The target is ferrous iron transport protein A from Alteromonadaceae, a small protein associated with bacterial iron uptake. Its site is an exposed strand edge, with a helix on one side and a sheet surface on the other.

Target sequence: MTLWDLPSKQQAIIISVKESLCVNVKERLSEMGVQNGREVQCVRKGPLGGPIVMQLGGSVFAIEENLAAQIEVEVRN

The starting design is an 88-residue minibinder: DSEEELLERIAEVILEILEKNNARNFFVKVEFRFGGKRVKEVEVEGLEEEEDEEKLDEILFEIAEKIREEVEEYLKEKEEKEEKEEEQ

Co-folded model of the target and the binder:
């Protein structure tokens, strides 16, 4: 599933960023902490089409739909 | 309740500012650190596909400024609650 699909308050593990993303974007996301194996929690979801807000470590991220749909995650309970 | 409440207030601020500016293709990262009851750092960086760097800078500045205000207000509310308990 993708980060965009993650329900509010749900935790997941980042699996990968889809290959279709530009190399510069993928590298920037990795530098900012979006990496395989990182645990994330959806904090809040904006209105339909609005960004999802997630927590990753000591950081809070707001990620718009197009980008969030390109980040693959796996739900862990 | 305490740190989770702050995270939710921060998330709301970010969402409101992004919606107000009709932001698209943005990825915004906010980092913050505390030293006791004071904000030590608020760092904001972003990623956008558009070349409008001035718009990006304005959005990031507004987010950082508003988050600093929100965190300081949260800490003030917590301090006031503790102060009343100490006055017994």
């Amino acid at each position: 599933m993708t980060l965009w699909d993650l329900p509010s308050k749900q935790q997941a593990i980042i699996i990968s960023v889809k290959e279709s993303l530009c190399v510069n974007v993928k590298e920037r996301l990795s530098e900012m902490g979006v990496q395989n194996g990182r645990e994330v929690q959806c904090v809040r979801k904006g209105p339909l089409g609005g960004p999802i807000v997630m927590q990753l470590g000591g950081s809070v991220f707001a990620i718009e739909e197009n980008l969030a749909a390109q980040i693959e995650v796996e739900v862990r309970n | 309740d305490s740190e989770e409440e702050l995270l939710e207030r921060i998330a709301e601020v970010i969402l409101e500012i992004l919606e107000k500016n009709n932001a698209r293709n943005f990825f915004v990262k906010v980092e913050f650190r505390f030293g006791g009851k004071r904000v030590k750092e608020v760092e904001v960086e972003g990623l956008e596909e558009e070349e409008d760097e001035e718009k990006l800078d304005e959005i990031l500045f507004e987010i950082a400024e508003k988050i600093r205000e929100e965190v300081e207000e949260y800490l003030k509310e917590k301090e006031e609650k503790e102060e009343k308990e100490e006055e017994q």

Binder residues 26 to 30 pair backbone to backbone with target V60, A62 and E64, while the binder's first helix lies across target R44, V53 and Q55. All structures and binding effects here are computed, not measured. Substitutions always refer to the binder, and the starting design is our first lead.

We begin with I14V+F32L. Helix residue I14 grazes target V60 and A62, and strand residue F32 grazes target G58 and V60. With both changes, predicted binding comes out about equal to the current lead's. V14 just reaches target A62 and L32 has no lasting contact, suggesting that the original contacts matter little.

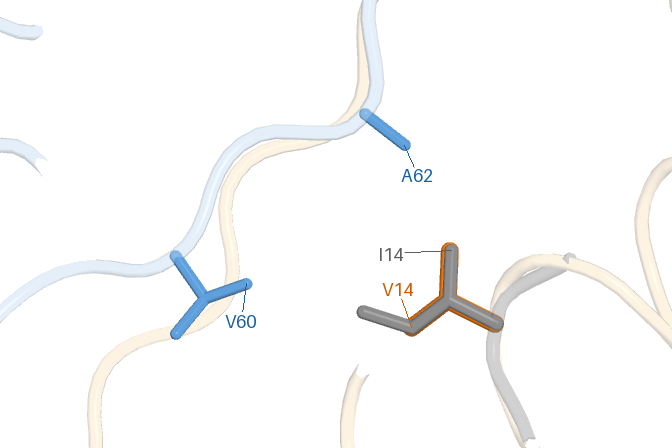
I14V is shown with target V60 and A62, with the old side chain gray, the new one orange and target residues blue. Each close-up shows one of several predicted models, with close polar atoms joined by dashes; the discussion ignores those that don't recur across predictions.

E49K reverses the charge of a loop residue that makes no stable target contact. Introduced into this binder, it is predicted to be neutral. The lysine finds no partner either, which probably explains the indifference.

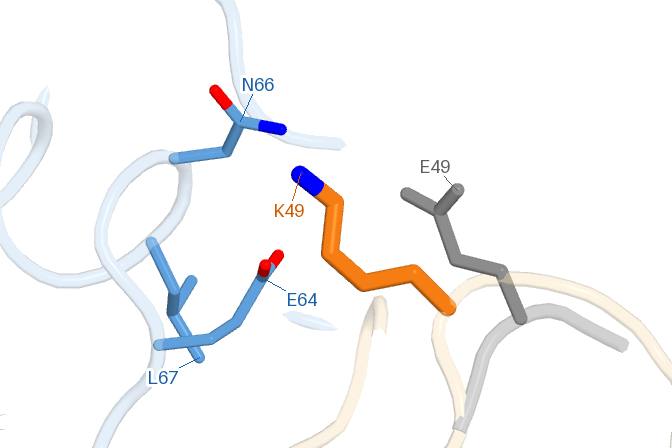
E49K is shown with target E64, N66 and L67.

Consider L7F+I14D+L15F+N25P. L7 rests on target Q55, L15 nestles among target R44, G46, P51 and V53, and I14 and loop residue N25 touch the target lightly. The combination appears to impair predicted binding severely. No reliable binding arrangement emerges. Placing aspartate's charge beside nonpolar target V60 and A62 is a plausible cause, as is crowding at position 15.

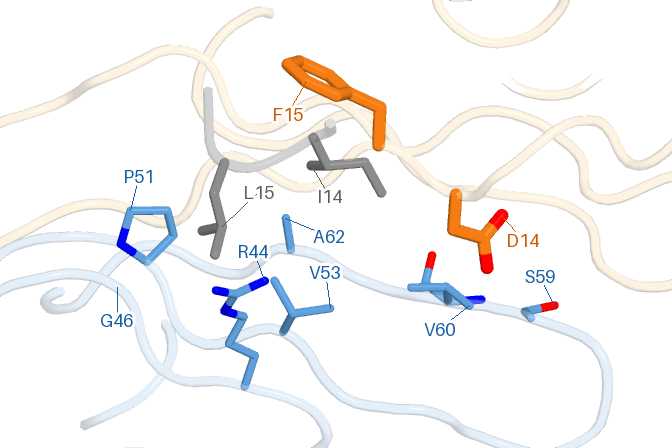
L15F and I14D, laid onto the earlier design's pose, are shown with target R44, P51, V53, V60 and A62.

In E8K+A11L+E12R+L47Q, E8 and E12 start with salt bridges to target K9 and R44, A11 sits against target R44 and V53, and L47 against target R28. If these substitutions are introduced, binding is expected to weaken greatly. The model cannot place this binder with confidence. Two new positive charges facing a positive patch, plus extra bulk at 11, may be responsible.

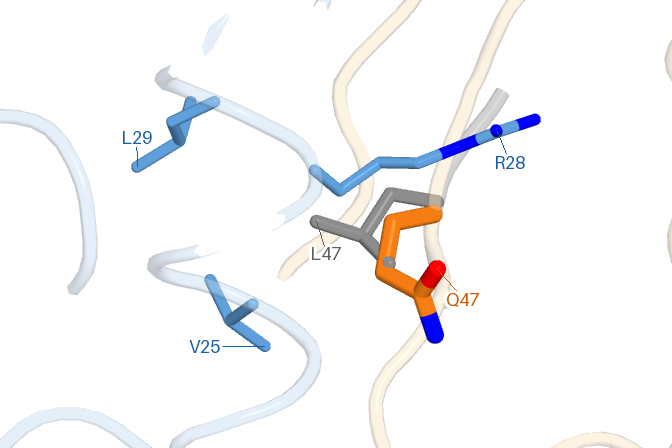
L47Q is shown with target V25, R28 and L29.

F26Y+F32A changes both ends of the pairing strand, where F26 makes a backbone hydrogen bond to target E64 and F32 lies at the fringe. For this variant, predicted affinity roughly matches the current lead's. Y26 keeps the bond and adds contact with target P51, while A32 loses touch, so neither side chain seems decisive here.

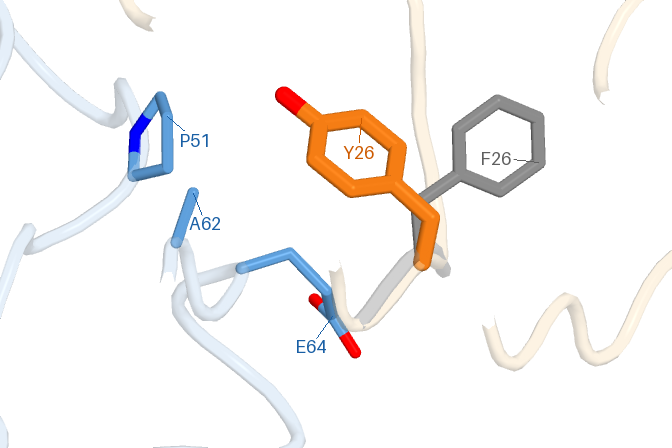
F26Y is shown with target P51, A62 and E64.

Now take L7Y+R33K+E45R+L47R. L7 meets target Q55 and R33 has no regular partner. On the second strand, E45 forms a salt bridge with target R28 and touches target M32, while L47 leans on target R28. With these substitutions in place, the binder appears to match the current lead in the model. Y7 additionally reaches target V60, R45 loses the bridge, and R47 forms one with target E64. Gains and losses may cancel.

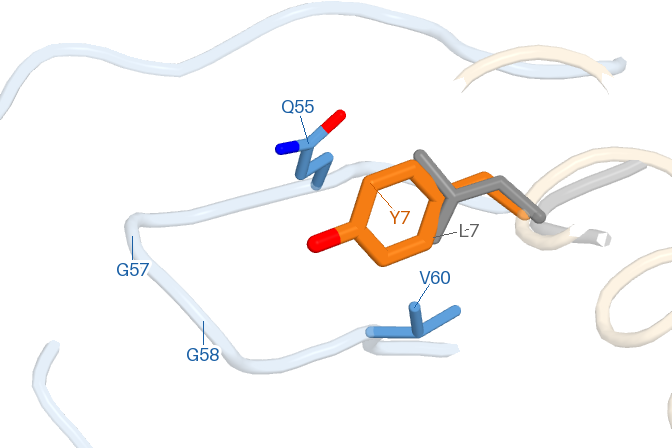
L7Y is shown with target Q55, G57, G58 and V60.

F26Y+F27V alters neighbors on the pairing strand. F26 bonds to target E64, and F27 fills a hydrophobic patch of target L29, M32, V34, F61, I63 and L67. Predicted binding comes out stronger, and this variant becomes the current lead. Y26 lies against target P51 and E64, while V27 retains target L29, M32, F61 and I63. Valine favors strand geometry and may fit more comfortably. The earlier neutral result with F26Y points toward F27V, without isolating it.

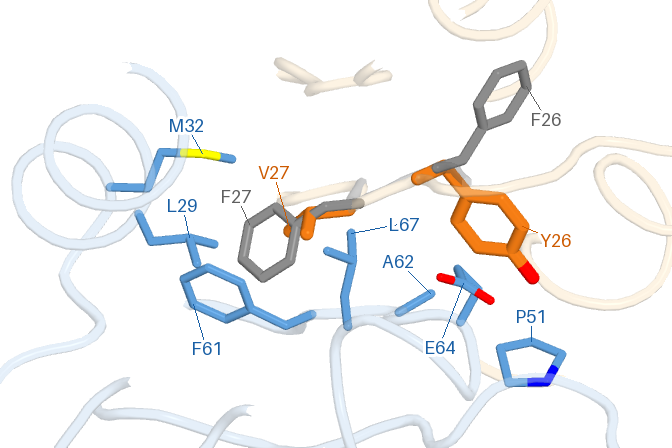
F27V and F26Y are shown with target L29, M32, P51, F61 and E64.

Next is E4D+Y26K+V30S+E45M. E4 and E45 form salt bridges with target K9 and R28, Y26 contacts target P51 and E64, and V30 pairs with target V60. The set is a predicted setback for binding. Both bridges vanish, K26 loses the backbone bond to target E64, and V27 slips off target L29 and F61. S30 still pairs, but serine is a poorer strand former, so a loosened strand may contribute.

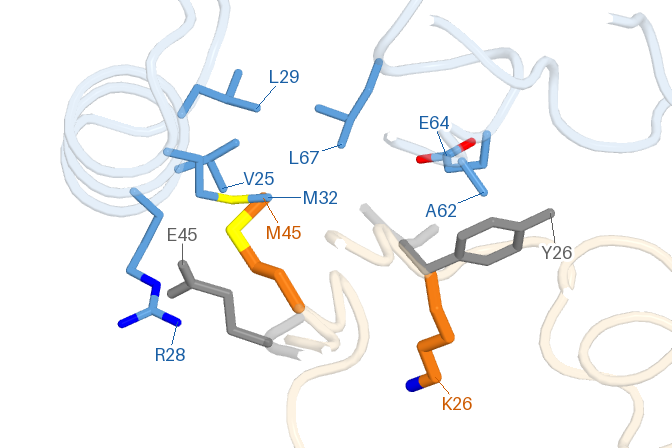
Y26K and E45M are shown with target R28, M32, A62 and E64.

E4S+L15F+V27A+E45L involves the same two bridging glutamates, along with L15 beside target V53 and V27 in the hydrophobic patch. It appears to impair computed binding. The bridges go, F15 shifts away from target R44 and V53 toward target P47, G50 and P51, and A27 only skims the patch. Alanine is probably too small, though any of these changes could share the blame.

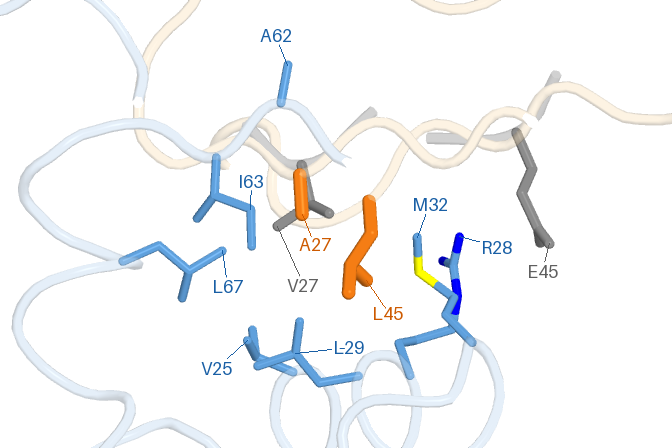
V27A and E45L are shown with target R28, L29, M32, I63 and L67.

A11Y enlarges a helix residue that sits against target V53. If it is introduced, binding is predicted to weaken. Y11 adds contact with target R44 and hydrogen bonds to the backbone of target K45 and G46, but binder L7, E8 and I10 lose their contacts with target Q55, K9 and V60, respectively. The ring probably displaces the helix, costing more than its new bonds repay.

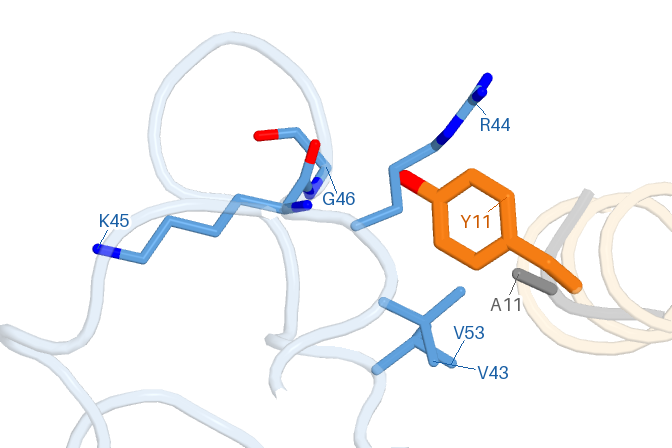
A11Y is shown with target V43, R44, K45, G46 and V53.

In L7F+N25P, L7 currently contacts target V43 and Q55, while N25 brushes target E64, N66 and L67. Predicted affinity increases, making this the current lead. F7 extends to target V60, and P25 only grazes target E64. The ring may cover the sheet better, and proline may stiffen the loop before the pairing strand. Both appeared in the severely weakened variant containing I14D and L15F, so suspicion there falls on those two.

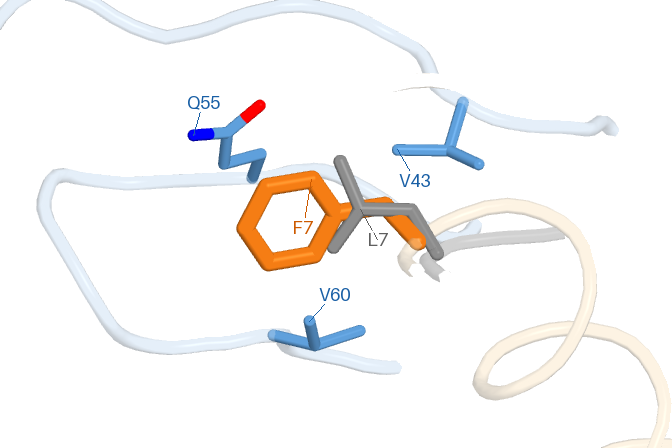
L7F is shown with target V43, Q55 and V60.

E12K+F61K changes E12, now only lightly touching target R44, and binder F61, a second-helix residue without target contacts. With both in place, the binder appears to match the current lead's predicted binding. K61 stays uninvolved. K12 lies against target R44 despite their like charges, so packing by its long side chain may offset the repulsion.

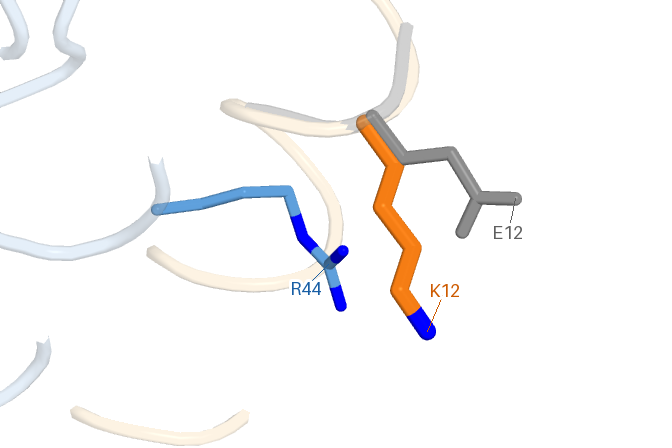
E12K is shown with target R44.

F32V shrinks a strand residue that just reaches target G58. With F32V, predicted binding comes out stronger, and the variant becomes the current lead. V32 has no persistent target contact, so the contacts do not explain the gain. Valine's strand preference might help, since leucine and alanine brought no gain here, although they were tried alongside other changes in an earlier design.

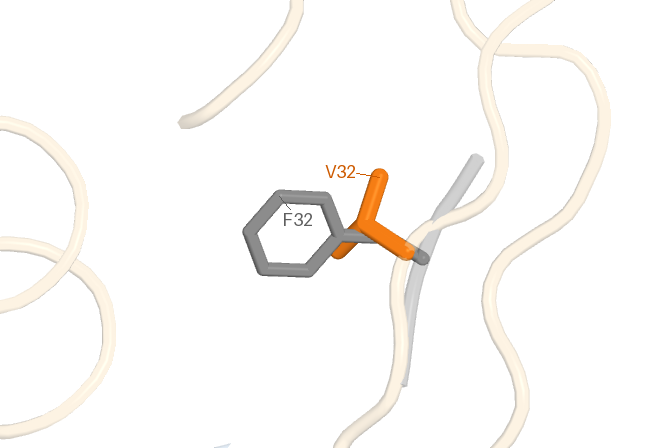
F32V is shown, with no target residue close enough to draw.

Consider E12K+I17V+Y26I+F61K. In this lead, E12 forms a salt bridge with target R44, Y26 bonds to the backbone of target E64, and binder I17 and F61 have no target partners. The set is predicted to be neutral. K12 rests against target R44 while binder E8 takes over the bridge, perhaps compensating. I26 keeps the backbone bond and touches target L67.

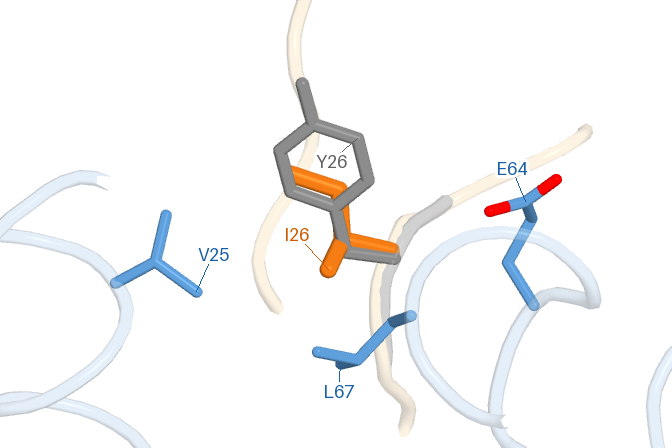
Y26I is shown with target V25, E64 and L67.

Y26I alone tests the residue paired with target E64. It appears to have essentially no effect on predicted binding. Again the backbone bond survives and I26 meets target L67, while binder V27 loses target F61. An aromatic ring seems dispensable at 26.

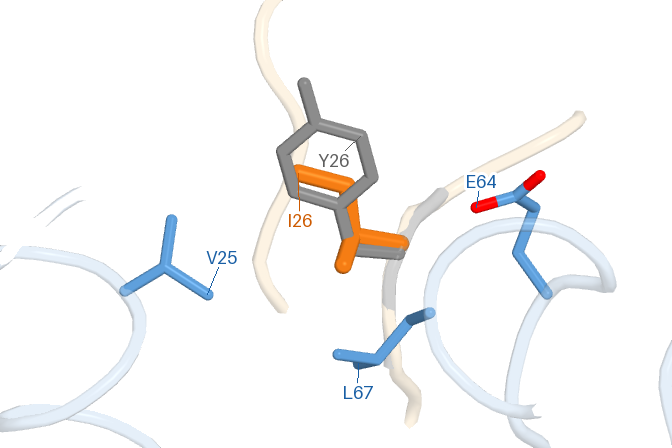
Y26I on its own is shown with target V25, E64 and L67.

E8D+V44A shortens E8, the salt-bridge partner of target K9, and binder V44, which makes no lasting target contact. If both are introduced, binding is expected to stay about the same. D8 pairs with target R44 instead, apparently an even trade between positive partners.

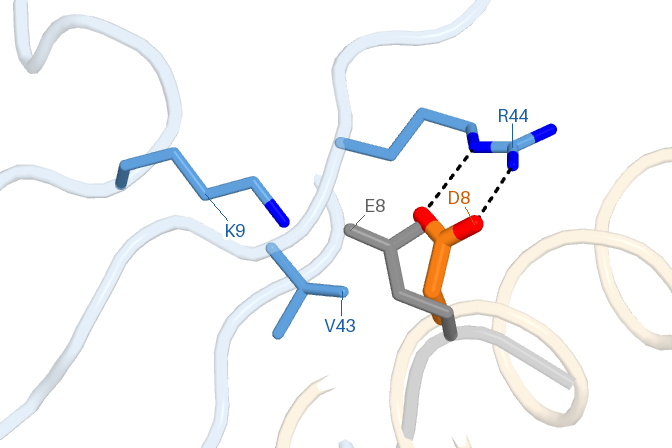
E8D is shown with target K9, V43 and R44.

E45K+L47M changes the second strand, where E45 now merely skims target R28 and M32 and L47 rests on target R28. Predicted affinity is roughly matched to the current lead's. K45 grazes only target M32, while M47 spreads across target V25, R28 and L29. The wider packing may balance a less suitable charge near the arginine.

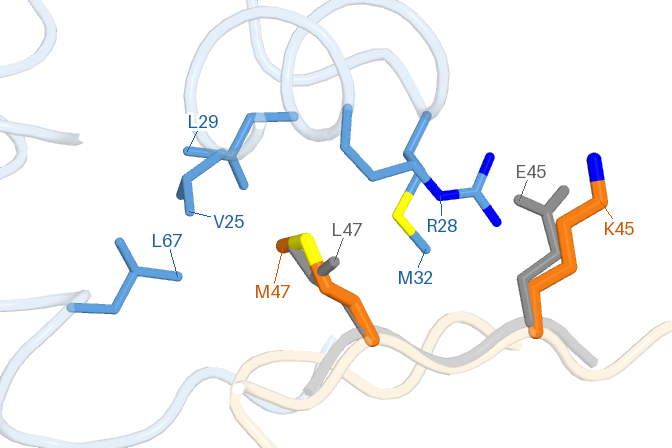
L47M and E45K are shown with target V25, R28, L29 and M32.

In E8D+E12K+E31H+E49K, E8 and E12 start with bridges to target K9 and R44, E31 lightly touches target G58 and S59, and E49 has no partner. With these substitutions in place, the binder is predicted to outbind the current lead and replaces it. D8 bridges to target R44, K12 lies alongside that arginine, and K49 just reaches target E64. H31 packs against target G58 and hydrogen bonds to its backbone and to target S59. Histidine is the likeliest contributor, since the other three appeared in neutral variants, but it is never tested alone.

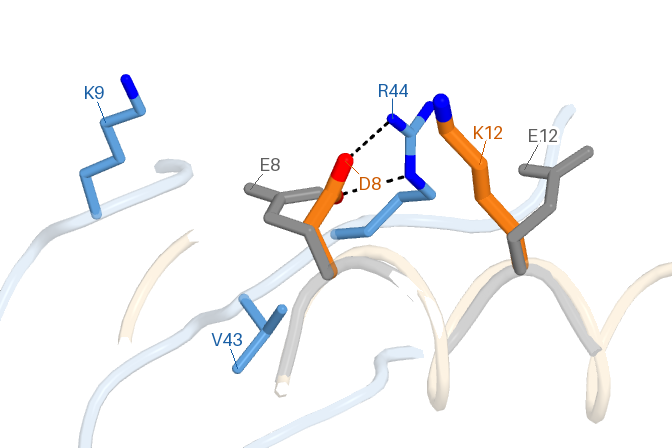
E8D and E12K are shown with target K9, V43 and R44.

This is the best design overall, carrying L7F+E8D+E12K+N25P+F26Y+F27V+E31H+F32V+E49K. It is predicted to bind far better than the start, with a confidently modelled interface.

Final sequence: DSEEELFDRIAKVILEILEKNNARPYVVKVHVRFGGKRVKEVEVEGLEKEEDEEKLDEILFEIAEKIREEVEEYLKEKEEKEEKEEEQ

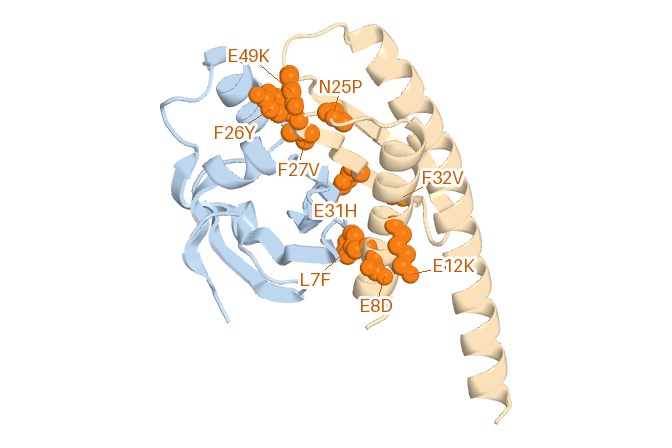
The whole final complex is shown with the target pale blue, the binder pale orange and side chains that differ from the start as orange spheres.

What does this target want? The predictions favor a binder strand whose positions 26, 28 and 30 pair with target E64, A62 and V60. Position 26 accepts an aromatic residue or isoleucine. The best design has valine at 27 against target M32 and F61, lysine at 29 hydrogen bonding to the backbone of target M32, histidine at 31 for target G58 and S59, and valine at 32.

On the helix, the predictions favor phenylalanine at 7 over target Q55 and V60, a small residue at 11, leucine at 15, and an acid at 8 for target K9 or R44. Lysine at 12 is tolerated when that acid remains. Positions 45 and 47, facing target R28, are more forgiving.

The predictions argue most directly against tyrosine at 11. On evidence from combined substitutions, they also discourage aspartate at 14, phenylalanine at 15, alanine at 27, lysine at 26 with serine at 30, and positive charges at both 8 and 12.